Target, Golgi SNAP receptor complex member 1 from Pentapetalae: MEVSSSWDALRKQARKLEAQLDEQMNSYRKVVSTKVSTKSDTTETDLESGIDQLLKQLQQLNSQMQAWVSSGGSEMVSHTLTRHQEILQDLTQVLWVLNQ

Starting antibody Fv, with VH and VL each numbered sequentially: VH: DVQLQESGPSLVKPSQTLSLTCSVTGDSIAFIGWSWIRKFPGNRLEYMGFVESDGSAYYNPSLKSRISITRDTSKNQYYLDLNSVTTEDTATYYCANYDLDYWGQGTLVTVSA VL: DIVLTQSPATLSVTPGNSVSLSCRASQSVSFQLHWYQQKSHESPRLLIKYGRYSASGIPSRFSGSGSGTDFTLSINSVETEDFGMYFCQQELDDLFTFGGGTKLEIK

Predicted complex (target, then binder):
């Protein structure tokens, strides 16, 4: 019957966060790969902190999408959720690798 | 299983309104967005627009003054109206969900005098 | 407008060989590019979502790669049922756009 948030709204928010994360990951990758700098500089630390915050927001959105799917059981949206969960997993792994 | 089916006229005269229906079975249309796409002779695809779960619709700017996409959740159907058609609107018209992973089989509409 | 340029326009291949199809975006679309197959007299079928994730029921010989502006659809060991049109589509904007397509045909 009544659903707290529409799937469309959650999905659009996830897409925007994913694009922002990809952009910031590319920037972070360049900073990390420019070798050298012995200790944290302000740019690297700001990018990492921003990426962490966006990943937490994306994780929260994925949890809300999961709750929506669990309450509704739609085949169409379940397939879409799986893709967003895979993207979140990949982005989290990229950050982990870059921090090594 | 979710299925989408386009229906409407196959022949429309210039200056008339092209009106198509997409009937959806196997899931409710109420909670997600729904799209119309067309394929011209020569295999070019054009995204025409979509209607969201709240009834708001968004249209390709090239069609903005001629297009209307609406829905009727009680019939589980959504609709395309394209006004003032010309022969350049001859195409196969597809309905699809917003994510474009469920499509109807398509319906050829010819605009001819 | 985000323009998607697909190349080549036509690709002739002998079944059993492998091919790669290119899609280039006029600006970064991040991951938000999808691949579709359309055979004669059929509707488009989703192959690859978000540049690299296979849609349900798609044979493993189809794979996708890339992000940003350059994307590739690969078909390993092309089969006769694979001939037809292939389109890319961007989802960065809510008003999606499609590439011009690549026709895959028998050599």
């Amino acid at each position: 019957m009544e659903v707290s948030s529409s799937w469309d709204a959650l999905r659009k928010q996830a897409r925007k966060l994913e694009a922002q994360l990809d952009e910031q990951m590319n920037s972070y990758r360049k900073v990390v790969s420019t070798k050298v700098s012995t200790k944290s500089d302000t740019t690297e630390t700001d990018l990492e902190s921003g990426i962490d915050q966006l990943l937490k927001q994306l994780q929260q959105l994925n949890s809300q999408m999961q709750a929506w799917v669990s309450s509704g059981g739609s085949e169409m949206v379940s397939h879409t959720l799986t893709r967003h969960q895979e993207i979140l997993q990949d982005l989290t792994q990229v950050l982990w690798v870059l921090n090594q | 299983d979710v299925q989408l089916q386009e229906s409407g006229p196959s022949l429309v005269k210039p200056s008339q309104t092209l009106s198509l229906t997409c009937s959806v079975t196997g899931d409710s249309i109420a909670f997600i967005g729904w799209s119309w796409i067309r394929k011209f002779p020569g295999n070019r695809l054009e995204y025409m627009g979509f209607v969201e779960s709240d009834g708001s619709a968004y249209y390709n700017p090239s069609l903005k003054s001629r297009i209307s996409i609406t829905r009727d959740t009680s019939k589980n159907q959504y609709y395309l109206d394209l006004n003032s058609v010309t022969t350049e609107d001859t195409a196969t018209y597809y309905c699809a969900n917003y994510d474009l992973d469920y499509w109807g089989q398509g319906t050829l509409v010819t605009v001819s005098a | 407008d985000i323009v998607l340029t697909q190349s080549p326009a036509t690709l002739s291949v002998t079944p059993g060989n492998s091919v790669s199809l290119s899609c280039r975006a006029s600006q970064s679309v991040s991951f938000q590019l999808h691949w579709y197959q359309q055979k004669s007299h059929e509707s488009p079928r989703l192959l690859i979502k978000y540049g690299r994730y296979s849609a349900s029921g798609i044979p493993s010989r189809f794979s996708g790669s890339g992000s940003g502006t350059d994307f590739t659809l690969s078909i390993n060991s092309v089969e006769t049922e694979d001939f037809g049109m292939y389109f890319c589509q961007q989802e960065l904007d809510d008003l999606f756009t499609f590439g011009g397509g690549t026709k895959l045909e028998i050599k």

All structures and effects on binding were computer predictions, not measurements.

## Variant 1: VL E91D

VL E91D was predicted to be harmless, but no improvement. The glutamate in CDR-L3 had formed salt bridges with target R11 and R15. The shorter aspartate kept the R15 bridge and a backbone hydrogen bond, but no longer reached R11, suggesting that this second bridge was dispensable. The starting design remained the parent.

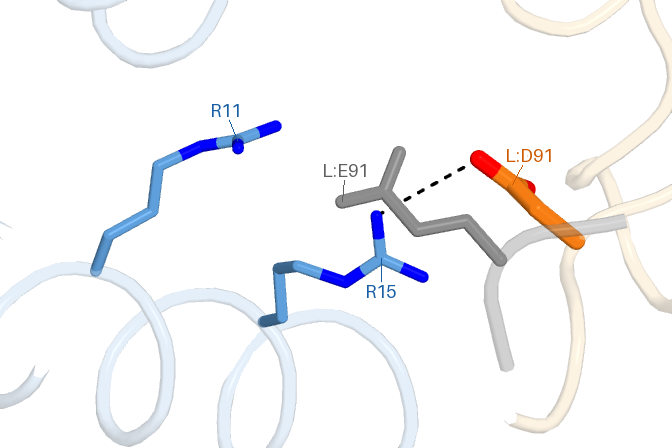
VL E91D with target R11 and R15, showing the old side chain in gray, the new one in orange and target residues in blue. Here and below, any dashes link polar atoms that lie close in one sampled model; the description keeps to bonds found in a majority of the models.

## Variant 2: VH D27L, S53T and D99L

Together, VH D27L, S53T and D99L gave a far poorer predicted binder and were dropped. In the parent, VH D27 hydrogen-bonded to target S74, VH S53 to target D8, and VH D99 to target T80 while also pairing with R11. The variant could not be placed reliably on the target. Replacing two aspartates with leucines plausibly removed polar anchors, but no single edit could be blamed.

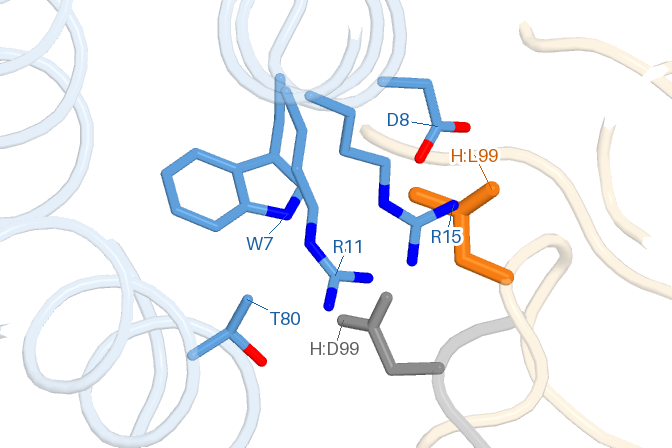
VH D99L with target W7, D8, R11, R15 and T80.

## Variant 3: VH D101Y and VL D94T

The pairing of VH D101Y with VL D94T was predicted to be harmful. VH D101 had only grazed target T80, and the tyrosine gained packing against H79. In CDR-L3, however, VL D94 had bridged to target K12 and R15, which threonine hardly reached. Losing an acid beside this basic patch was a likely cost, although the edits were not separated. Neither was kept.

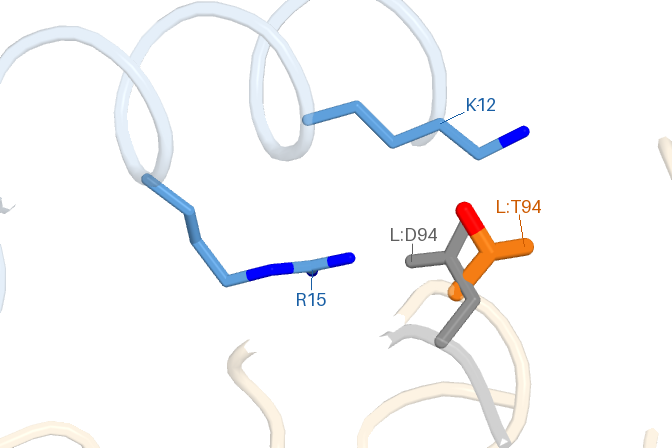
VL D94T with target K12 and R15.

## Variant 4: VH G33S, VH D99E and VL Q32M

Combining VH G33S, VH D99E and VL Q32M produced a better predicted binder. VH G33 had bonded to target D8 through its backbone, whereas serine offered a small hydroxyl side chain and also hydrogen-bonded to D8. The longer VH E99 gave up the aspartate's bridge to target R11 and packed against T80 and R83. VL M32 lost the glutamine's contacts with target R15 and only brushed E18.

Salt bridges shifted too: VH E52 gained one with target R11 and VH D101 with R83, while VL E91 lost R11 and VL D94 lost K12. The benefit belonged to the set, and all three edits entered the new parent.

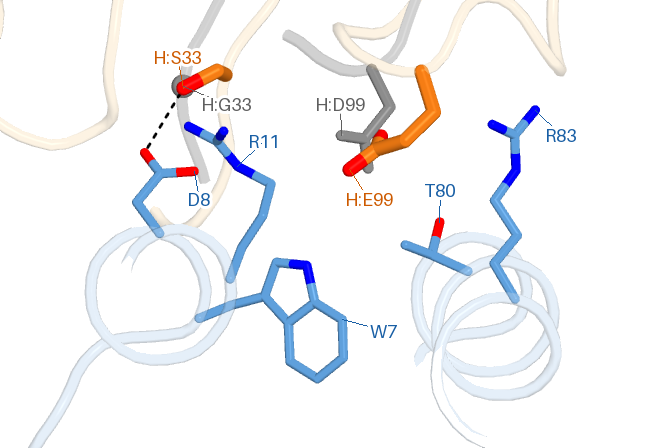
VH D99E and G33S with target W7, D8, R11, T80 and R83.

## Variant 5: VL L92K

VL L92K left predicted binding about the same. The leucine's backbone had hydrogen-bonded to target R15, while lysine made no lasting contact. VH Y98 also lost its hydrogen bond to target R11. These losses appeared tolerable here, but the parent was retained.

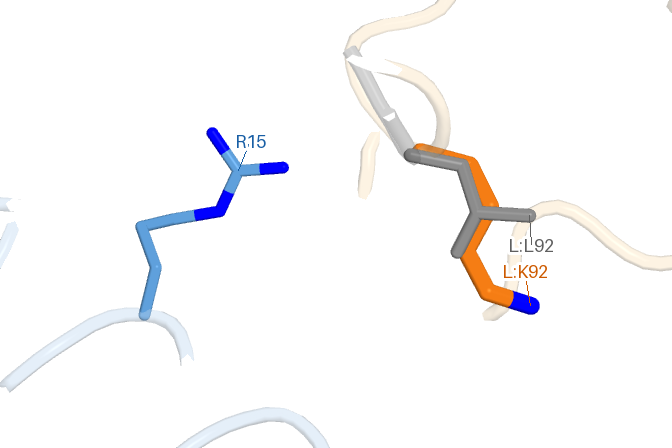
VL L92K with target R15.

## Variant 6: VH S53R, VL F31T and VL Y50F

The combination of VH S53R, VL F31T and VL Y50F was predicted to be very harmful. Although arginine might seem a natural partner for target D8, VH R53 lost the serine's hydrogen bonds to it and lay against S6. VL T31 gave up the phenylalanine's packing on target D22 and I87. VL F50 still touched target I87 but exchanged R83 for H84. Weakening both ends of the interface probably explained the decline, and the set was discarded.

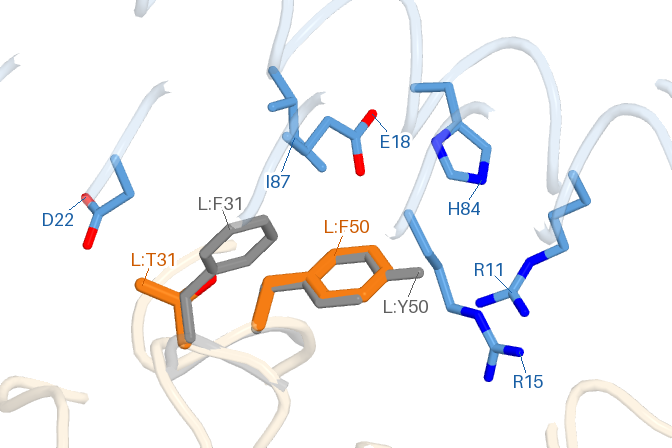
VL Y50F and F31T with target R11, R15, E18, D22, H84 and I87, the old binder laid onto the new pose.

## Variant 7: VH Y102E

Predictions rated VH Y102E as harmless. This CDR-H3 tyrosine had packed against target M76 and H79 and hydrogen-bonded to H79. Glutamate kept only the M76 contact, while VH E99 gained a hydrogen bond to target T80. The ring therefore seemed unnecessary, though replacing it brought no advantage and the parent stayed.

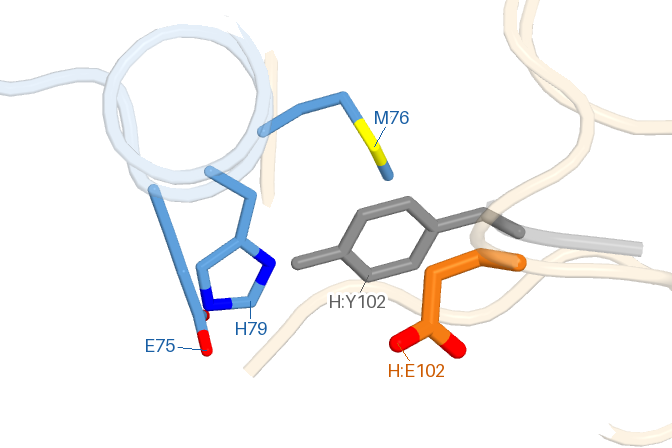
VH Y102E with target E75, M76 and H79.

## Variant 8: VH S33K

With VH S33K alone, the design became a poorer predicted binder. Lysine rested against target D8 without forming a salt bridge, and the serine's hydrogen bond disappeared. VH E52 also lost its bridges to target R11 and K12, although VH E99 picked up R11. A long, positive side chain may have disturbed the network around these basic residues. Serine was kept.

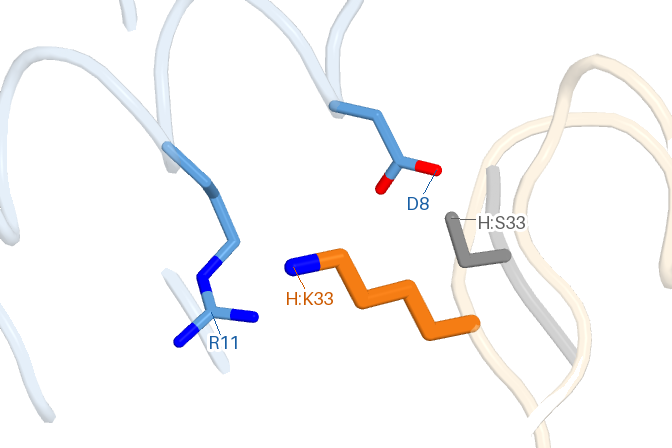
VH S33K with target D8 and R11.

## Variant 9: VL R52L

VL R52L made little difference to predicted binding. The CDR-L2 arginine had formed a salt bridge with target D90, and leucine found no stable contact in its place. That bridge apparently contributed little, as is common for charge pairs exposed to water. The edit was not carried forward.

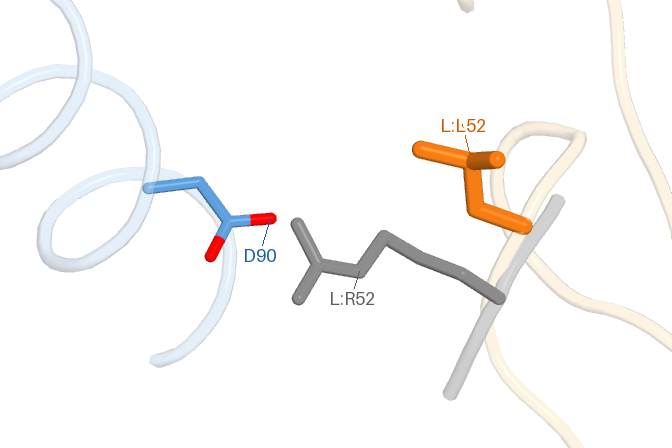
VL R52L with target D90.

## Variant 10: VH Y98S, VL H34N and VL K49T

As a group, VH Y98S, VL H34N and VL K49T were predicted to be harmless. VH Y98 had hydrogen-bonded to target R11 and R15, and VL H34 to target R83, but neither replacement held a contact. At framework position VL 49, threonine kept the packing on target R83 but lost the lysine's bonds to T82 and E86. New contacts from VH E99 to target R11 and VL M32 to R15 may have compensated. The parent was unchanged.

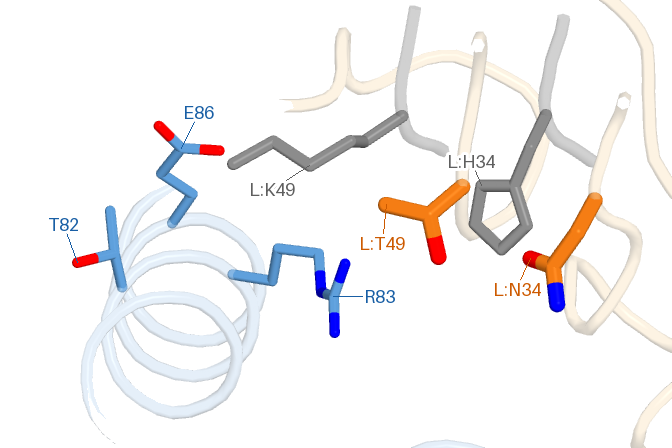
VL K49T and H34N with target T82, R83 and E86.

## Variant 11: VL Y53F

On its own, VL Y53F was predicted to be helpful. The CDR-L2 tyrosine had packed on target E86 and hydrogen-bonded to its backbone and to D90. Phenylalanine packed against both residues without those bonds, and VL M32 gained contact with target R15. The ring's fit probably mattered more than the hydroxyl, whose hydrogen bonds may not have repaid the cost of shedding water. This became the parent.

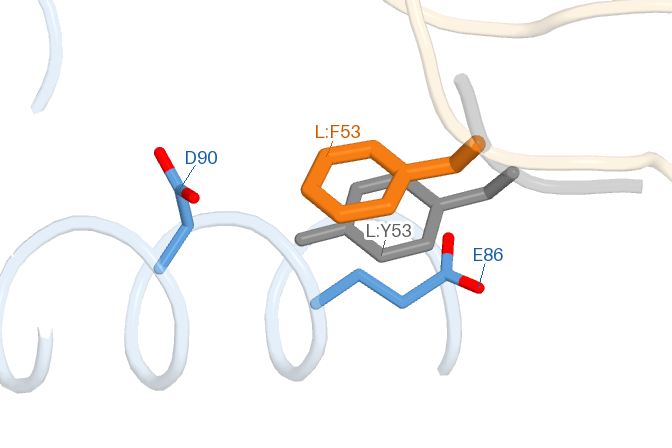
VL Y53F with target E86 and D90.

## Variant 12: VL F31I and R52K

A better predicted binder came from VL F31I together with R52K. Isoleucine preserved the packing on target D22 and I87, and lysine preserved the bridge to D90. Next door, VL M32 gained packing on target E18 and A19, while VL E91 lost its bridge to R15. The smaller hydrophobic residue may have let CDR-L1 settle closer, but neither edit was tested alone. Both were carried forward.

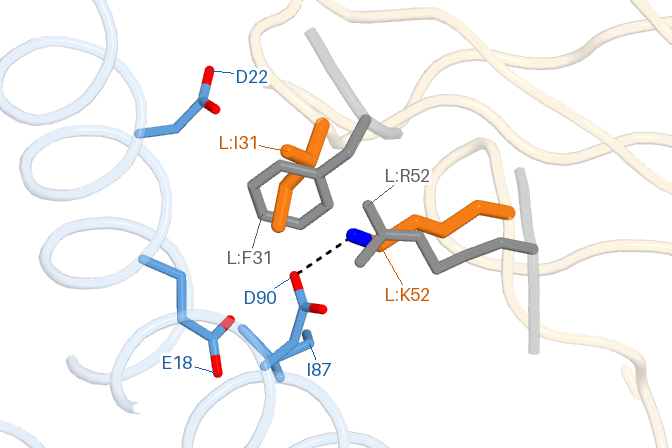
VL F31I and R52K with target E18, D22, I87 and D90.

## Variant 13: VL L92K

Tried on this later parent, VL L92K was predicted to be harmful. Leucine had only skimmed target R15, and lysine again held no contact. A hydrogen bond to target H79 passed from VH D101 to VH Y102. These small changes did not explain why a previously harmless edit now hurt. It was rejected.

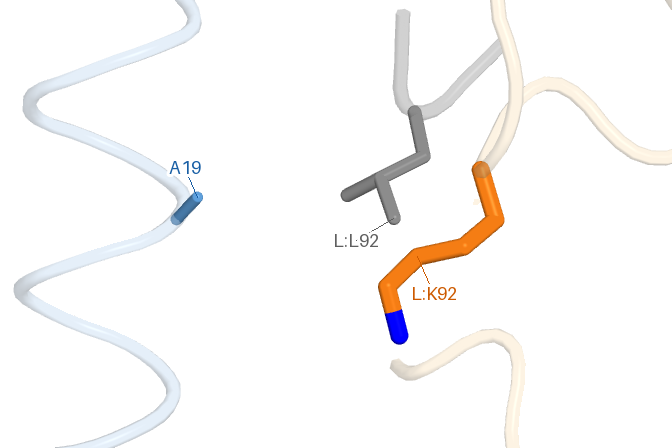
VL L92K with target A19.

## Variant 14: VH Y98P and VL I31E

VH Y98P with VL I31E yielded a much poorer predicted binder. Proline lost the tyrosine's hydrogen bonds to target R11 and R15. Since serine had been tolerated there in another combination, any harm from proline more likely came from constraining CDR-H3. VL E31 replaced hydrophobic packing on target D22 and I87 with a negative charge near D22 and D90, probably causing repulsion. Either edit could have contributed, and neither was kept.

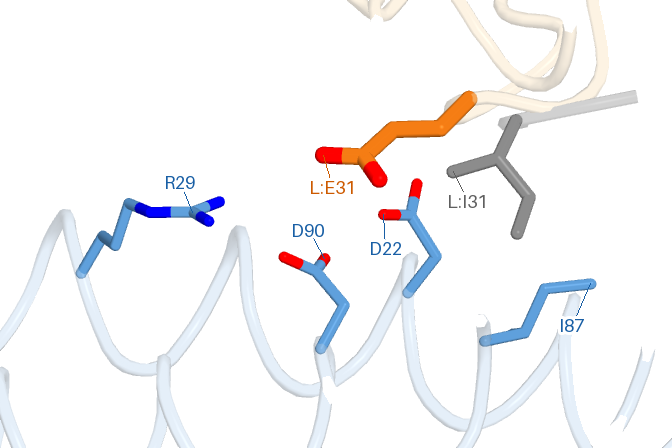
VL I31E with target D22, R29, I87 and D90.

## Variant 15: VH D27N, VH S33Y and VL F96W

VH D27N, VH S33Y and VL F96W were jointly predicted to be strongly harmful. VH N27 still hydrogen-bonded to target S74 but lost the aspartate's bonds to the backbone of E75 and M76. VH Y33 packed on target D8 and bonded to it through the backbone, while VH I32 lost its contact with W7. VL 96 scarcely touched target R15 with either ring. Weaker loop anchoring and crowding near target D8 were plausible causes, and the parent stood.

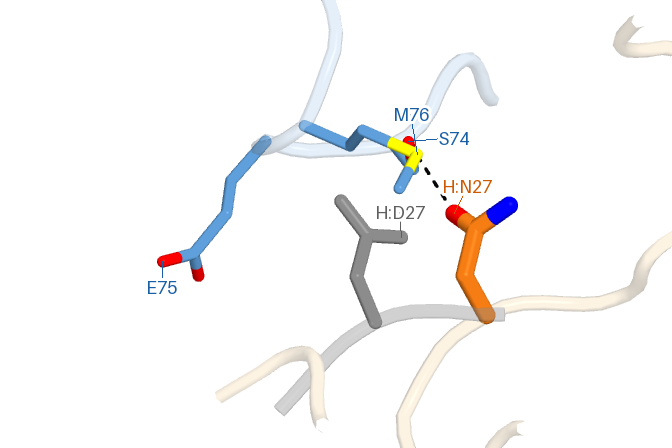
VH D27N with target S74, E75 and M76.

## The final design and what the target favored

Variant 12 was the best overall and a far better predicted binder than the start, with a confidently modelled interface. It carried VH G33S and D99E, plus VL F31I, Q32M, R52K and Y53F.

Final sequence: VH: DVQLQESGPSLVKPSQTLSLTCSVTGDSIAFISWSWIRKFPGNRLEYMGFVESDGSAYYNPSLKSRISITRDTSKNQYYLDLNSVTTEDTATYYCANYELDYWGQGTLVTVSA VL: DIVLTQSPATLSVTPGNSVSLSCRASQSVSIMLHWYQQKSHESPRLLIKYGKFSASGIPSRFSGSGSGTDFTLSINSVETEDFGMYFCQQELDDLFTFGGGTKLEIK

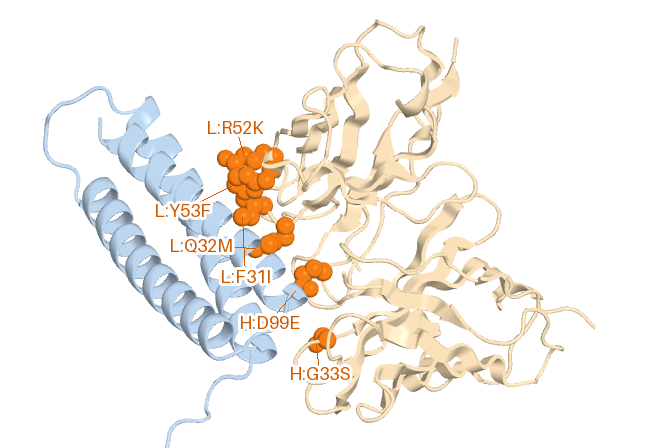
The final complex, with the target in pale blue, the binder in pale orange and side chains that differ from the start as orange spheres.

On VH, the predictions favored small polar residues at 33 and 53 to hydrogen-bond with target D8. Aspartate at VH 27 anchored target S74 to M76, with VH V2, I32 and W34 packing around M76. VH E99 and D101 met target T80, H79 and R83, while the acids VH E52 and VL D94 paired with target K12 and R15.

On VL, the predictions favored nonpolar packing: isoleucine at 31 against target D22 and I87, methionine at 32 along R15, E18 and A19, and phenylalanine at 53 against E86 and D90. Only the last was shown to help alone. The salt bridge from VL 52 and the ring at VH 102 appeared optional.

The predictions argued against lysine at VH 33 and, in the final background, at VL 92. With less certainty, because the edits came in groups, they disfavored bulky residues at VH 33 or 53, proline at VH 98, polar or acidic residues at VL 31, and removing the acids at VH 27, VH 99 or VL 94.